The target is a phosphohydrolase from Bacteroidota.

Target sequence: MQTENLHTPRCIRTFTGQYVNVFQPDPETINIQDIAHHLSMQCRFGGALPEHYSVAQHSFHVSEMVDPKHRLAALLHDASEAYLVDVPSPVKKELRDYRHIEDGLMRVIAQKFGFQYPFVPEVHAADQQLLLQEWDCLMLGNWQNWKHTIMFCQPGNAKRWFLKQFESLTK

Starting nanobody, numbered sequentially along the chain: QVQLQESGGGLVQAGGSLRLSCAASGSDSRMGFVGWYRQAPGKQRELVAVIFEDVGNYADSVKGRFTISRDNAKNTVYLQMDSLRPEDTAVYYCNALFREGAGQQYWGQGTQVTVSS

Predicted structure:
């Protein structure tokens, strides 16, 4: 039985009311609704872009850039950030414990939803390609170079598109 | 080879309606993420509406007047444009990603919409 307590040790309370121990994740506490919601409420680049651009929107775009057989892995490649929060790369590089915890959490998520982790090179390449697009177009303002249908969408749309993509890939 | 074909443009009086169609031809590939854009002379192309599965999103300038929808059996996406205004005058373009592709975007040739006062 789960008691509501702000100070529940080693746990994060999620949108659906799960208590997730990010150091020893229980797959029964991990669900797609929490992942989609949390990622849709987190802005890429720490909120530095001129409008809301979520990790959920980013993940949806990456999933559209890969072969269908890799699409679920691409959609969920940042799923650990639903619990650990998106940390900018310059900071994350200096946080070995964060990366270790992230790796462990991602292994549980990958097992639960049935995708390959560590990721195949195609997923990493799509992620890097989109990062360069986001930098050039959304951060630096060269919007004419954006190669995706939409540049900015609100959290609600990003969440719904993320969930629809997940549903289409898992039936 | 996949091609997108827009249709349904034309001349209409302010306050009138038009329905644009974007149909995929030359392949059995299903359209995934689909968007409608428009470009008026001397202006940049702007997003009008997008749809993925049954979830659409609209530019603020067209909310409440335009409706995007899809018919999967016909592999076609529609843009219903009601309460048209002279500022809606533009060439309208369809853009699609296909479910079987790996991120390749396809553009239609465009269809002219002219709204007279």
């Amino acid at each position: 039985m789960q008691t509501e307590n702000l100070h529940t040790p080693r746990c994060i309370r999620t949108f659906t009311g799960q208590y997730v121990n990010v150091f020893q994740p229980d797959p029964e506490t991990i669900n797609i609704q929490d992942i989609a919601h949390h990622l849709s409420m987190q802005c890429r680049f720490g909120g530095a872009l001129p409008e809301h651009y979520s990790v959920a929107q980013h993940s949806f775009h990456v999933s559209e850039m890969v072969d269908p057989k890799h699409r679920l892995a691409a959609l969920l490649h940042d799923a650990s950030e639903a619990y650990l929060v998106d940390v900018p790369s310059p900071v994350k590089k200096e946080l070995r414990d964060y990366r270790h915890i992230e790796d462990g959490l991602m292994r549980v998520i990958a097992q639960k939803f049935g995708f390959q982790y560590p990721f195949v090179p195609e997923v990493h390449a799509a992620d890097q390609q989109l990062l360069l697009q986001e930098w050039d177009c959304l951060m630096l303002g060269n919007w004419q170079n954006w190669k995706h249908t939409i540049m900015f969408c609100q959290p609600g749309n990003a969440k719904r598109w993320f969930l629809k993509q997940f549903e289409s890939l898992t039936k | 080879q996949v091609q997108l074909q827009e249709s349904g443009g034309g001349l209409v009086q302010a306050g009138g309606s038009l329905r644009l169609s974007c149909a995929a031809s030359g392949s059995d590939s299903r359209m995934g993420f689909v968007g409608w854009y428009r470009q008026a002379p001397g202006k940049q192309r702007e997003l009008v509406a997008v749809i993925f599965e049954d979830v659409g999103n609209y530019a603020d300038s067209v909310k409440g007047r335009f409706t995007i929808s899809r018919d999967n059996a016909k592999n076609t996406v529609y843009l219903q444009m009601d309460s048209l205004r002279p500022e809606d005058t533009a060439v309208y373009y369809c853009n699609a990603l296909f479910r079987e592709g790996a991120g390749q975007q396809y553009w239609g040739q465009g269809t002219q919409v002219t709204v007279s006062s």

All structures and binding effects described here are computed, and none has been measured.

The first variant carries p.Glu100Asp in the binder's CDR3, where the glutamate only grazes target Pro68. The mutation is predicted to be deleterious. Aspartate keeps the charge and the same marginal contact, so the contacts do not explain the loss. The starting design remains the current lead.

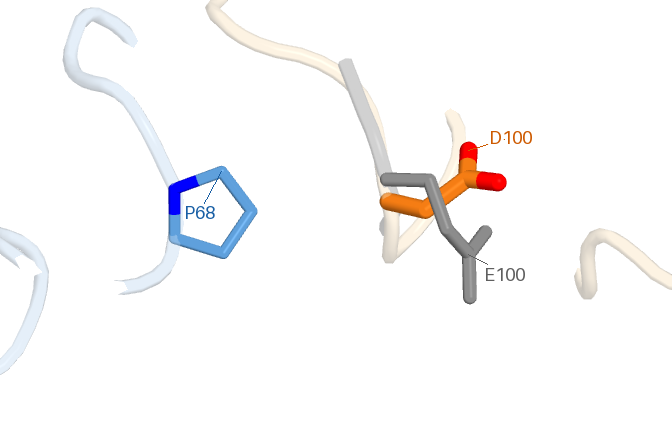
p.Glu100Asp near Pro68, with the old side chain gray, the new one orange and target residues blue. Each close-up shows one of several predicted models, with close polar atoms joined by dashes; the text counts only contacts that most of the models share.

Next come p.Gly35Ile in CDR1, p.Glu53Met in CDR2 and p.Leu97Phe in CDR3. Gly35 brushes target Thr149, Glu53 rests against Lys164, and Leu97 lies on Glu64. Together they are predicted to be strongly deleterious, and no reliable binding mode emerges. Added bulk or the loss of an acid beside a lysine could be responsible, but the effects cannot be separated.

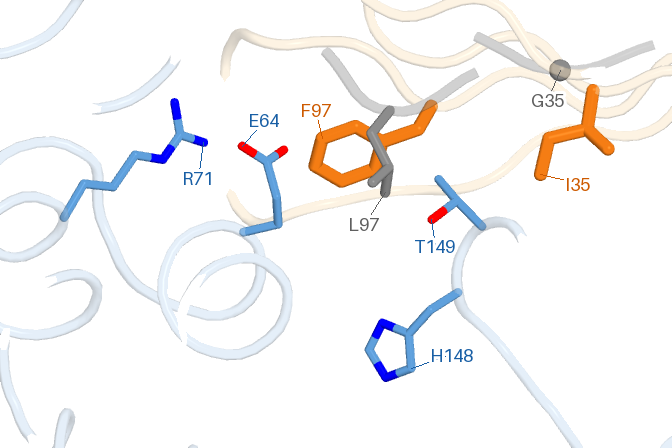
p.Leu97Phe and p.Gly35Ile with target Glu64, Arg71, His148 and Thr149.

Another variant combines p.Asn57Arg, p.Leu97Ile and p.Gly101Arg. In CDR2, Asn57 sits against target Asn157 and Trp161; in CDR3, Leu97 touches Glu64 and the Gly101 backbone hydrogen-bonds to Arg71. The predicted effect is strongly deleterious, leaving the complex uncertain. A long arginine may fit poorly at 57, though this is not tested alone.

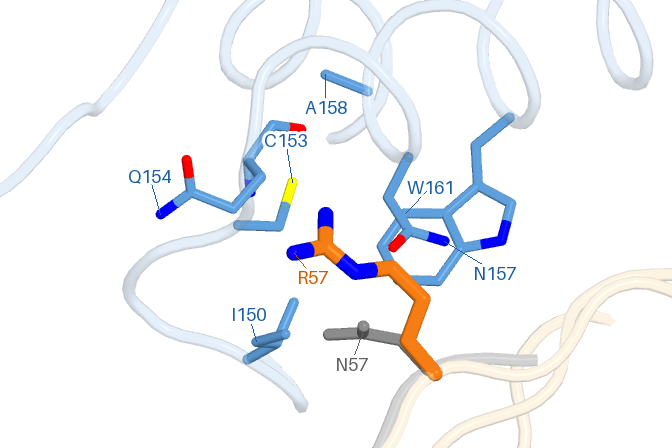
p.Asn57Arg laid onto the earlier design's pose, near target Ile150, Asn157 and Trp161.

The mutation p.Gly103Glu replaces a CDR3 glycine that forms a backbone-to-backbone hydrogen bond with target Glu64. It is predicted to be strongly deleterious, and the binder finds no convincing placement. Such a close approach probably leaves little room for a side chain, especially an acidic one near Glu64 and Asp67.

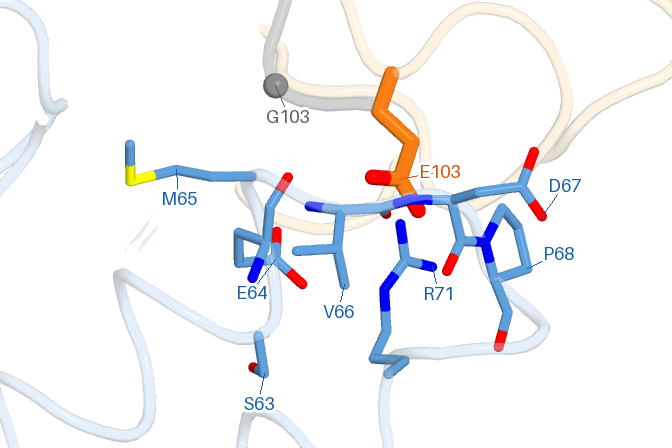
p.Gly103Glu laid onto the earlier design's pose, near target Glu64, Val66, Asp67 and Arg71.

With p.Arg99Val, CDR3 gives up an arginine that hydrogen-bonds to target Gln165 and Ser168. Its backbone also bonds to Arg71, although the two positive side chains lie close. A strongly deleterious effect is predicted, with no dependable pose. Short, branched valine may reach the target poorly or disturb the loop's backbone.

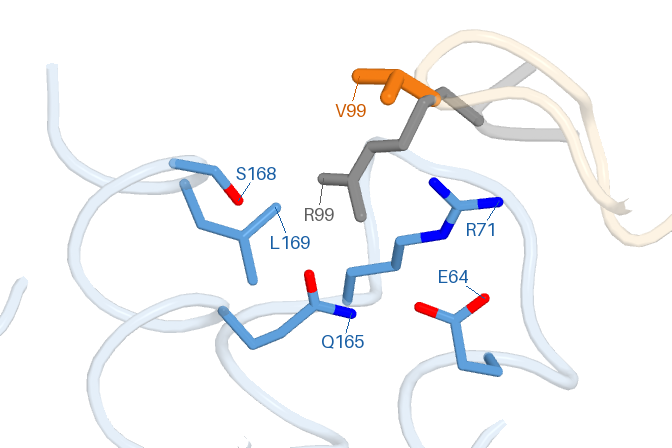
p.Arg99Val with target Glu64, Arg71, Gln165 and Ser168.

In CDR2, p.Asn57Asp puts a charge on the residue lying against target Asn157 and Trp161. This is predicted to be beneficial, and the variant becomes the current lead. Asp57 keeps both contacts and adds a hydrogen bond to Asn157, while binder Val50 gains contact with Ile150. The carboxylate is probably a better acceptor for the target's amide, with almost no change in size.

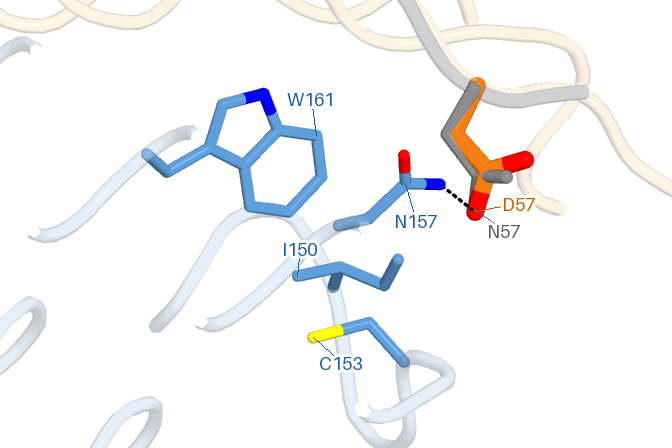
p.Asn57Asp with target Ile150, Cys153, Asn157 and Trp161.

On this lead, p.Phe33Leu, p.Phe52Tyr and p.Gly101Val are made together. Phe33 in CDR1 contacts target Phe60, Thr149, Ile150 and Trp161; Phe52 in CDR2 nestles among Phe60, Trp161, Lys164 and Gln165; Gly101 bonds to Arg71. The set is predicted to be deleterious. Tyr52 adds a hydrogen bond to Gln165, but Leu33 no longer reaches Ile150, Val101 loses the Arg71 bond, and binder Asp57 leaves Trp161. These losses may outweigh the gain.

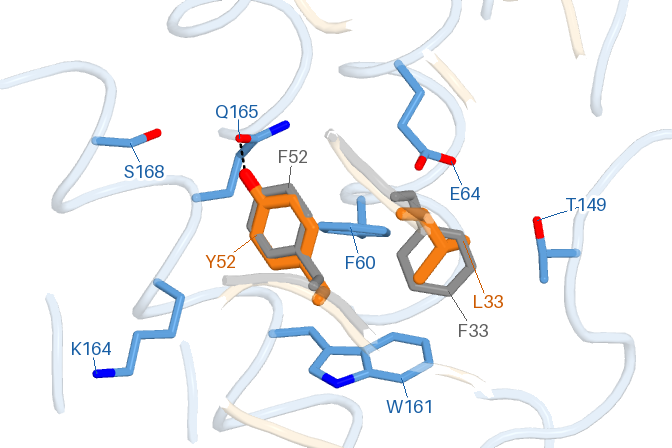
p.Phe52Tyr and p.Phe33Leu with target Phe60, Thr149, Trp161, Lys164 and Gln165.

The next variant has p.Gly35Ser, p.Asp57Asn and p.Gln105Arg. Gly35 skims target Thr149, Asp57 bonds to Asn157 and touches Trp161, and Gln105 in CDR3 bonds to the Lys147 backbone. The combination is predicted to be strongly deleterious, without a trustworthy complex. Since the starting design docks with Asn57, crowding at 35 or a positive charge near Lys147 probably contributes.

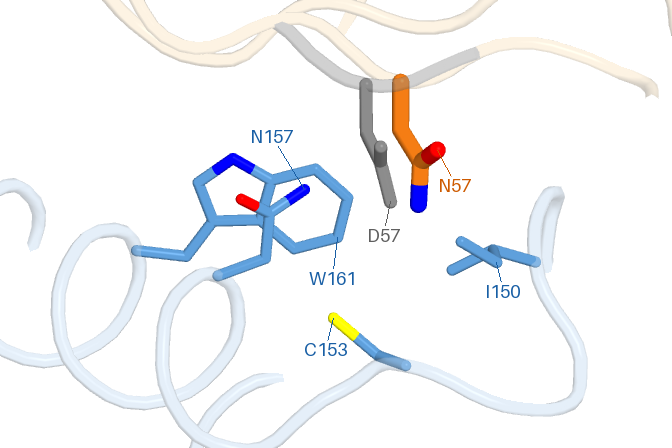
p.Asp57Asn with target Ile150, Cys153, Asn157 and Trp161.

A single mutation, p.Leu97Arg, replaces the leucine resting on target Glu64. The prediction is neutral, and the current lead stays. Arg97 hydrogen-bonds to His148 and the Lys147 backbone but does not pair with Glu64. Meanwhile, binder Arg99 loses its Gln165 bond and its unfavorable proximity to Arg71. Gains and losses may cancel.

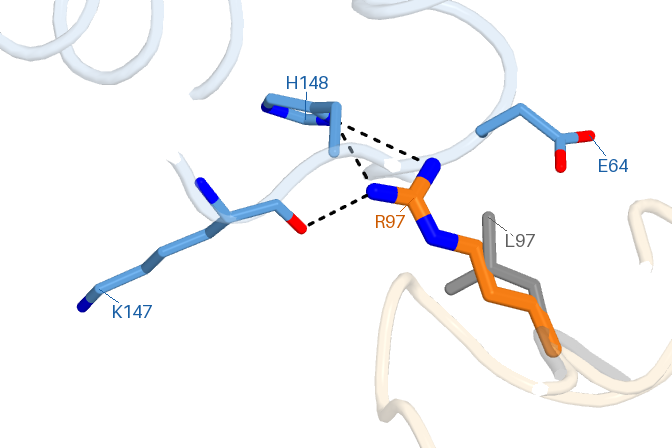
p.Leu97Arg with target Glu64, Lys147 and His148.

Three CDR2 mutations follow: p.Phe52His, p.Val55Asp and p.Asp57Leu. All three original residues touch target Trp161. Phe52 also meets Phe60, Lys164 and Gln165, Val55 meets Arg160 and Lys164, and Asp57 bonds to Asn157. The variant is predicted to be strongly deleterious, and its pose is unresolved. Two nonpolar contacts turn polar while a hydrogen-bonding group turns nonpolar, plausibly mismatching this surface.

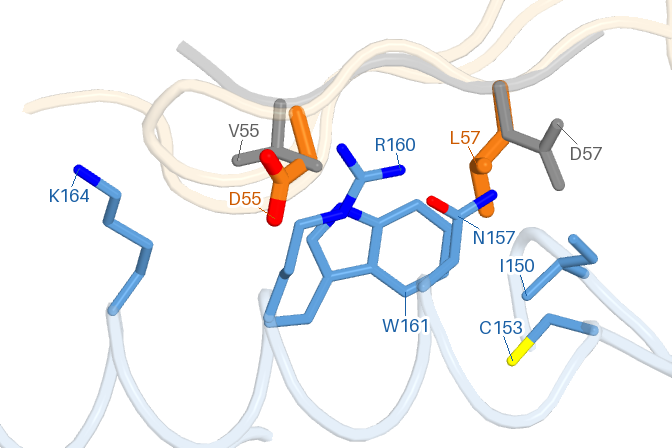
p.Val55Asp and p.Asp57Leu laid onto the earlier design's pose, near target Asn157, Arg160, Trp161 and Lys164.

In CDR1, p.Phe33Thr removes the ring that contacts target Phe60, Thr149, Ile150 and Trp161. The predicted effect is beneficial, giving a new current lead. Thr33 trades those contacts for a hydrogen bond to Glu64. Binder Tyr37 also loses its hold on Thr149, and Val50 leaves Ile150. A small hydroxyl-bearing residue may suit the nearby acid and let the binder settle differently, despite the reduced packing.

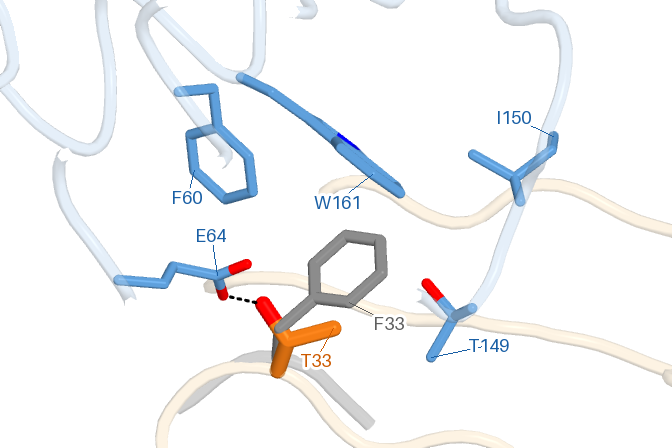
p.Phe33Thr with target Phe60, Glu64, Thr149, Ile150 and Trp161.

The mutation p.Ala102Phe enlarges a CDR3 residue that lies against target Val66. It is predicted to be strongly deleterious. Phe102 touches both Val66 and Asp67, and binder Thr33 picks up Thr149, so lost contacts do not account for the result. The ring may strain the loop's close fit.

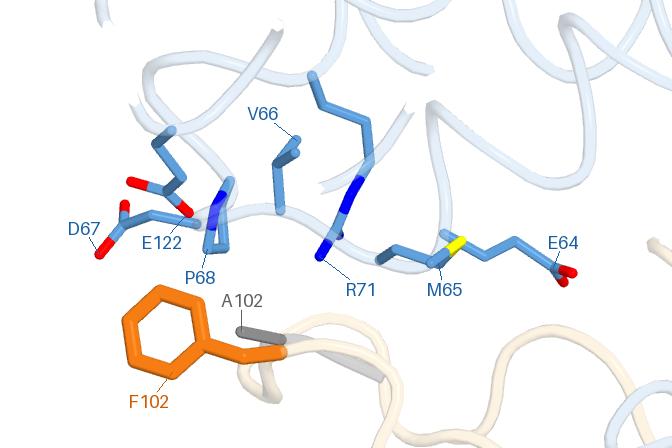
p.Ala102Phe with target Glu64, Val66, Asp67 and Pro68.

Within CDR3, p.Leu97Arg, p.Arg99Met and p.Glu100Asp are combined. In the current lead, Leu97 touches target Glu64, Arg99 bonds to Arg71 only through its backbone, and Glu100 grazes Pro68. This variant is predicted to be beneficial and takes over as the current lead. Arg97 now forms a salt bridge with Glu64 alongside its bonds to Lys147 and His148. Met99 keeps the backbone bond without bringing a charge near Arg71, and Asp100 remains peripheral. Better charge matching is a plausible reason, but no single mutation can be credited: on earlier backgrounds, Arg97 alone is predicted to be neutral and Asp100 alone deleterious.

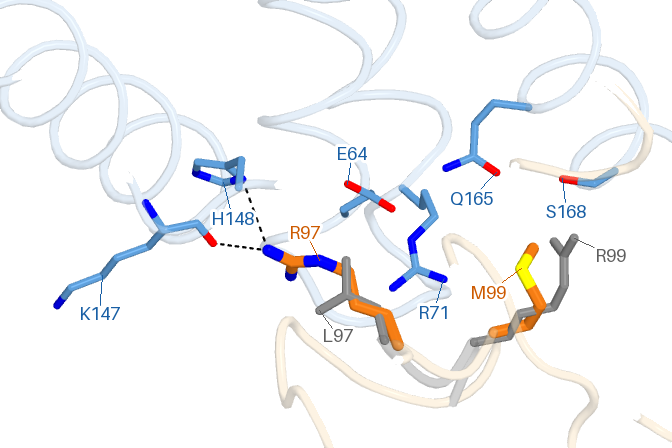
p.Arg99Met and p.Leu97Arg with target Glu64, Arg71, Lys147 and His148.

On that background, p.Gly101Arg adds a long side chain where the backbone bonds to target Arg71. It is predicted to be neutral and is not retained. The bond survives and no new contacts appear, suggesting that the side chain points toward solvent.

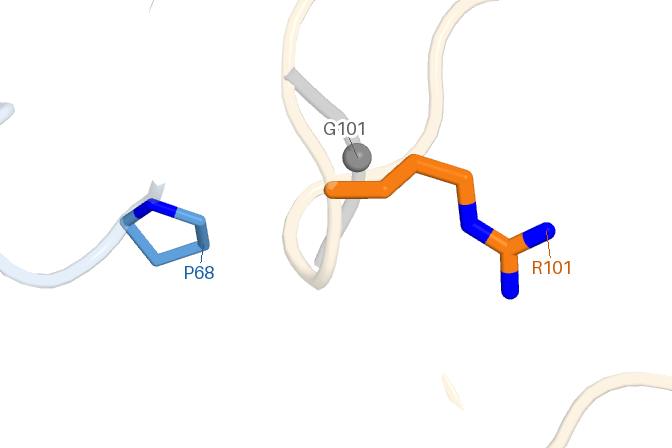
p.Gly101Arg with target Pro68.

With p.Phe52Trp, a larger ring enters the site lined by target Phe60, Trp161, Lys164 and Gln165. A strongly deleterious effect is predicted. Trp52 keeps all four neighbors and adds a hydrogen bond to the Trp161 backbone, so the contacts alone offer no explanation. The indole may be too large to sit comfortably.

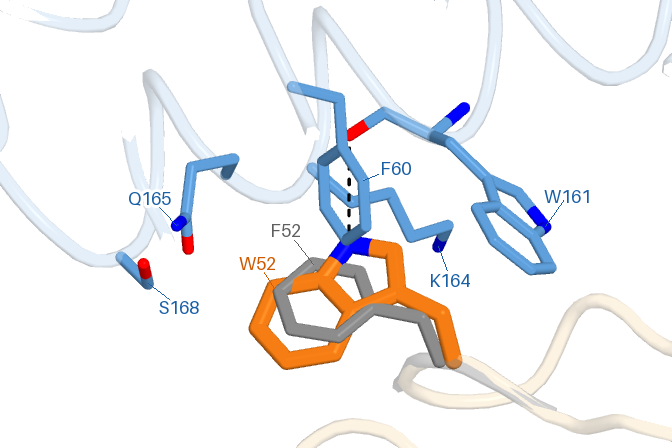
p.Phe52Trp with target Phe60, Trp161, Lys164 and Gln165.

Another variant brings together p.Val55Glu, p.Met99Trp and p.Asp100Tyr. Val55 touches target Arg160, Trp161 and Lys164 and bonds to Trp161 through its backbone; Met99 bonds to Arg71, and Asp100 skims Pro68. The prediction is deleterious. Glu55 gains a salt bridge with Arg160, Trp99 reaches Ser168 and Leu169, and Tyr100 adds nothing. However, the backbone bonds from binder 55 to Trp161 and from Gly56 to Asn157 disappear, and binder Glu53 shifts from Lys164 to Ser168. A displaced CDR2 may cost more than the new contacts return.

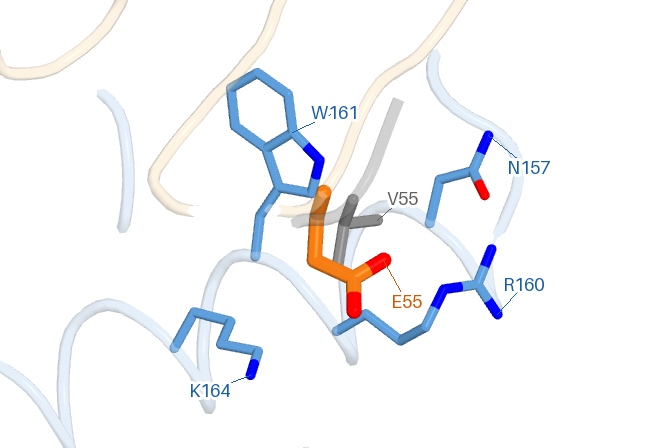
p.Val55Glu with target Asn157, Arg160, Trp161 and Lys164.

The best design overall carries p.Phe33Thr, p.Asn57Asp, p.Leu97Arg, p.Arg99Met and p.Glu100Asp. It is predicted to bind far better than the starting nanobody, with a confidently modelled interface.

Final sequence: QVQLQESGGGLVQAGGSLRLSCAASGSDSRMGTVGWYRQAPGKQRELVAVIFEDVGDYADSVKGRFTISRDNAKNTVYLQMDSLRPEDTAVYYCNARFMDGAGQQYWGQGTQVTVSS

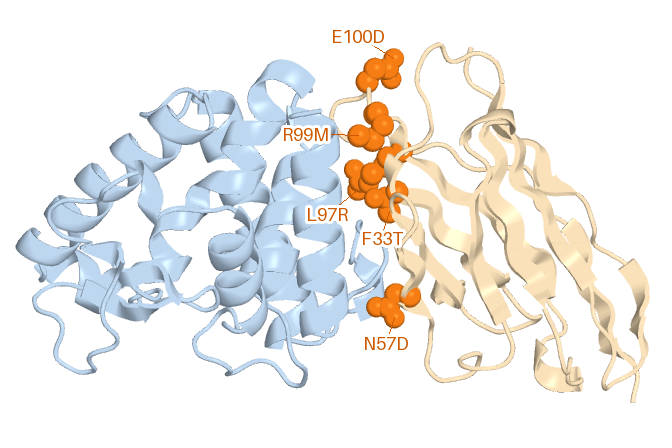
The final complex, with the target pale blue, the binder pale orange and the side chains that differ from the start as orange spheres.

The predictions favor a binder that grips two neighboring regions. Around target Trp161, they favor nonpolar Val50, Phe52 and Val55, with framework Leu47 on Thr149 and Ile150. At the edges, acidic Glu53 and Asp54 face Lys164, while Asp57 and the Gly56 backbone bond to Asn157.

Around target Glu64, they favor polar partners: a small hydroxyl at binder 33 and, together with uncharged Met99, an arginine at 97 that also reaches Lys147 and His148. CDR3 lies close to the target, with small Ala102 on Val66, Gly103 bonded to Glu64, Gln105 bonded to Lys147, and the backbones of 99 and 101 holding Arg71.

The predictions argue against tryptophan at 52, valine at 99, a bulky ring at 102 and glutamate at 103. Acids at 55 and side chains at 35 also fare poorly, though only in combinations. Extra contacts are no guarantee of a predicted gain, and preserving the loops' close fit and backbone hydrogen bonds appears to matter more.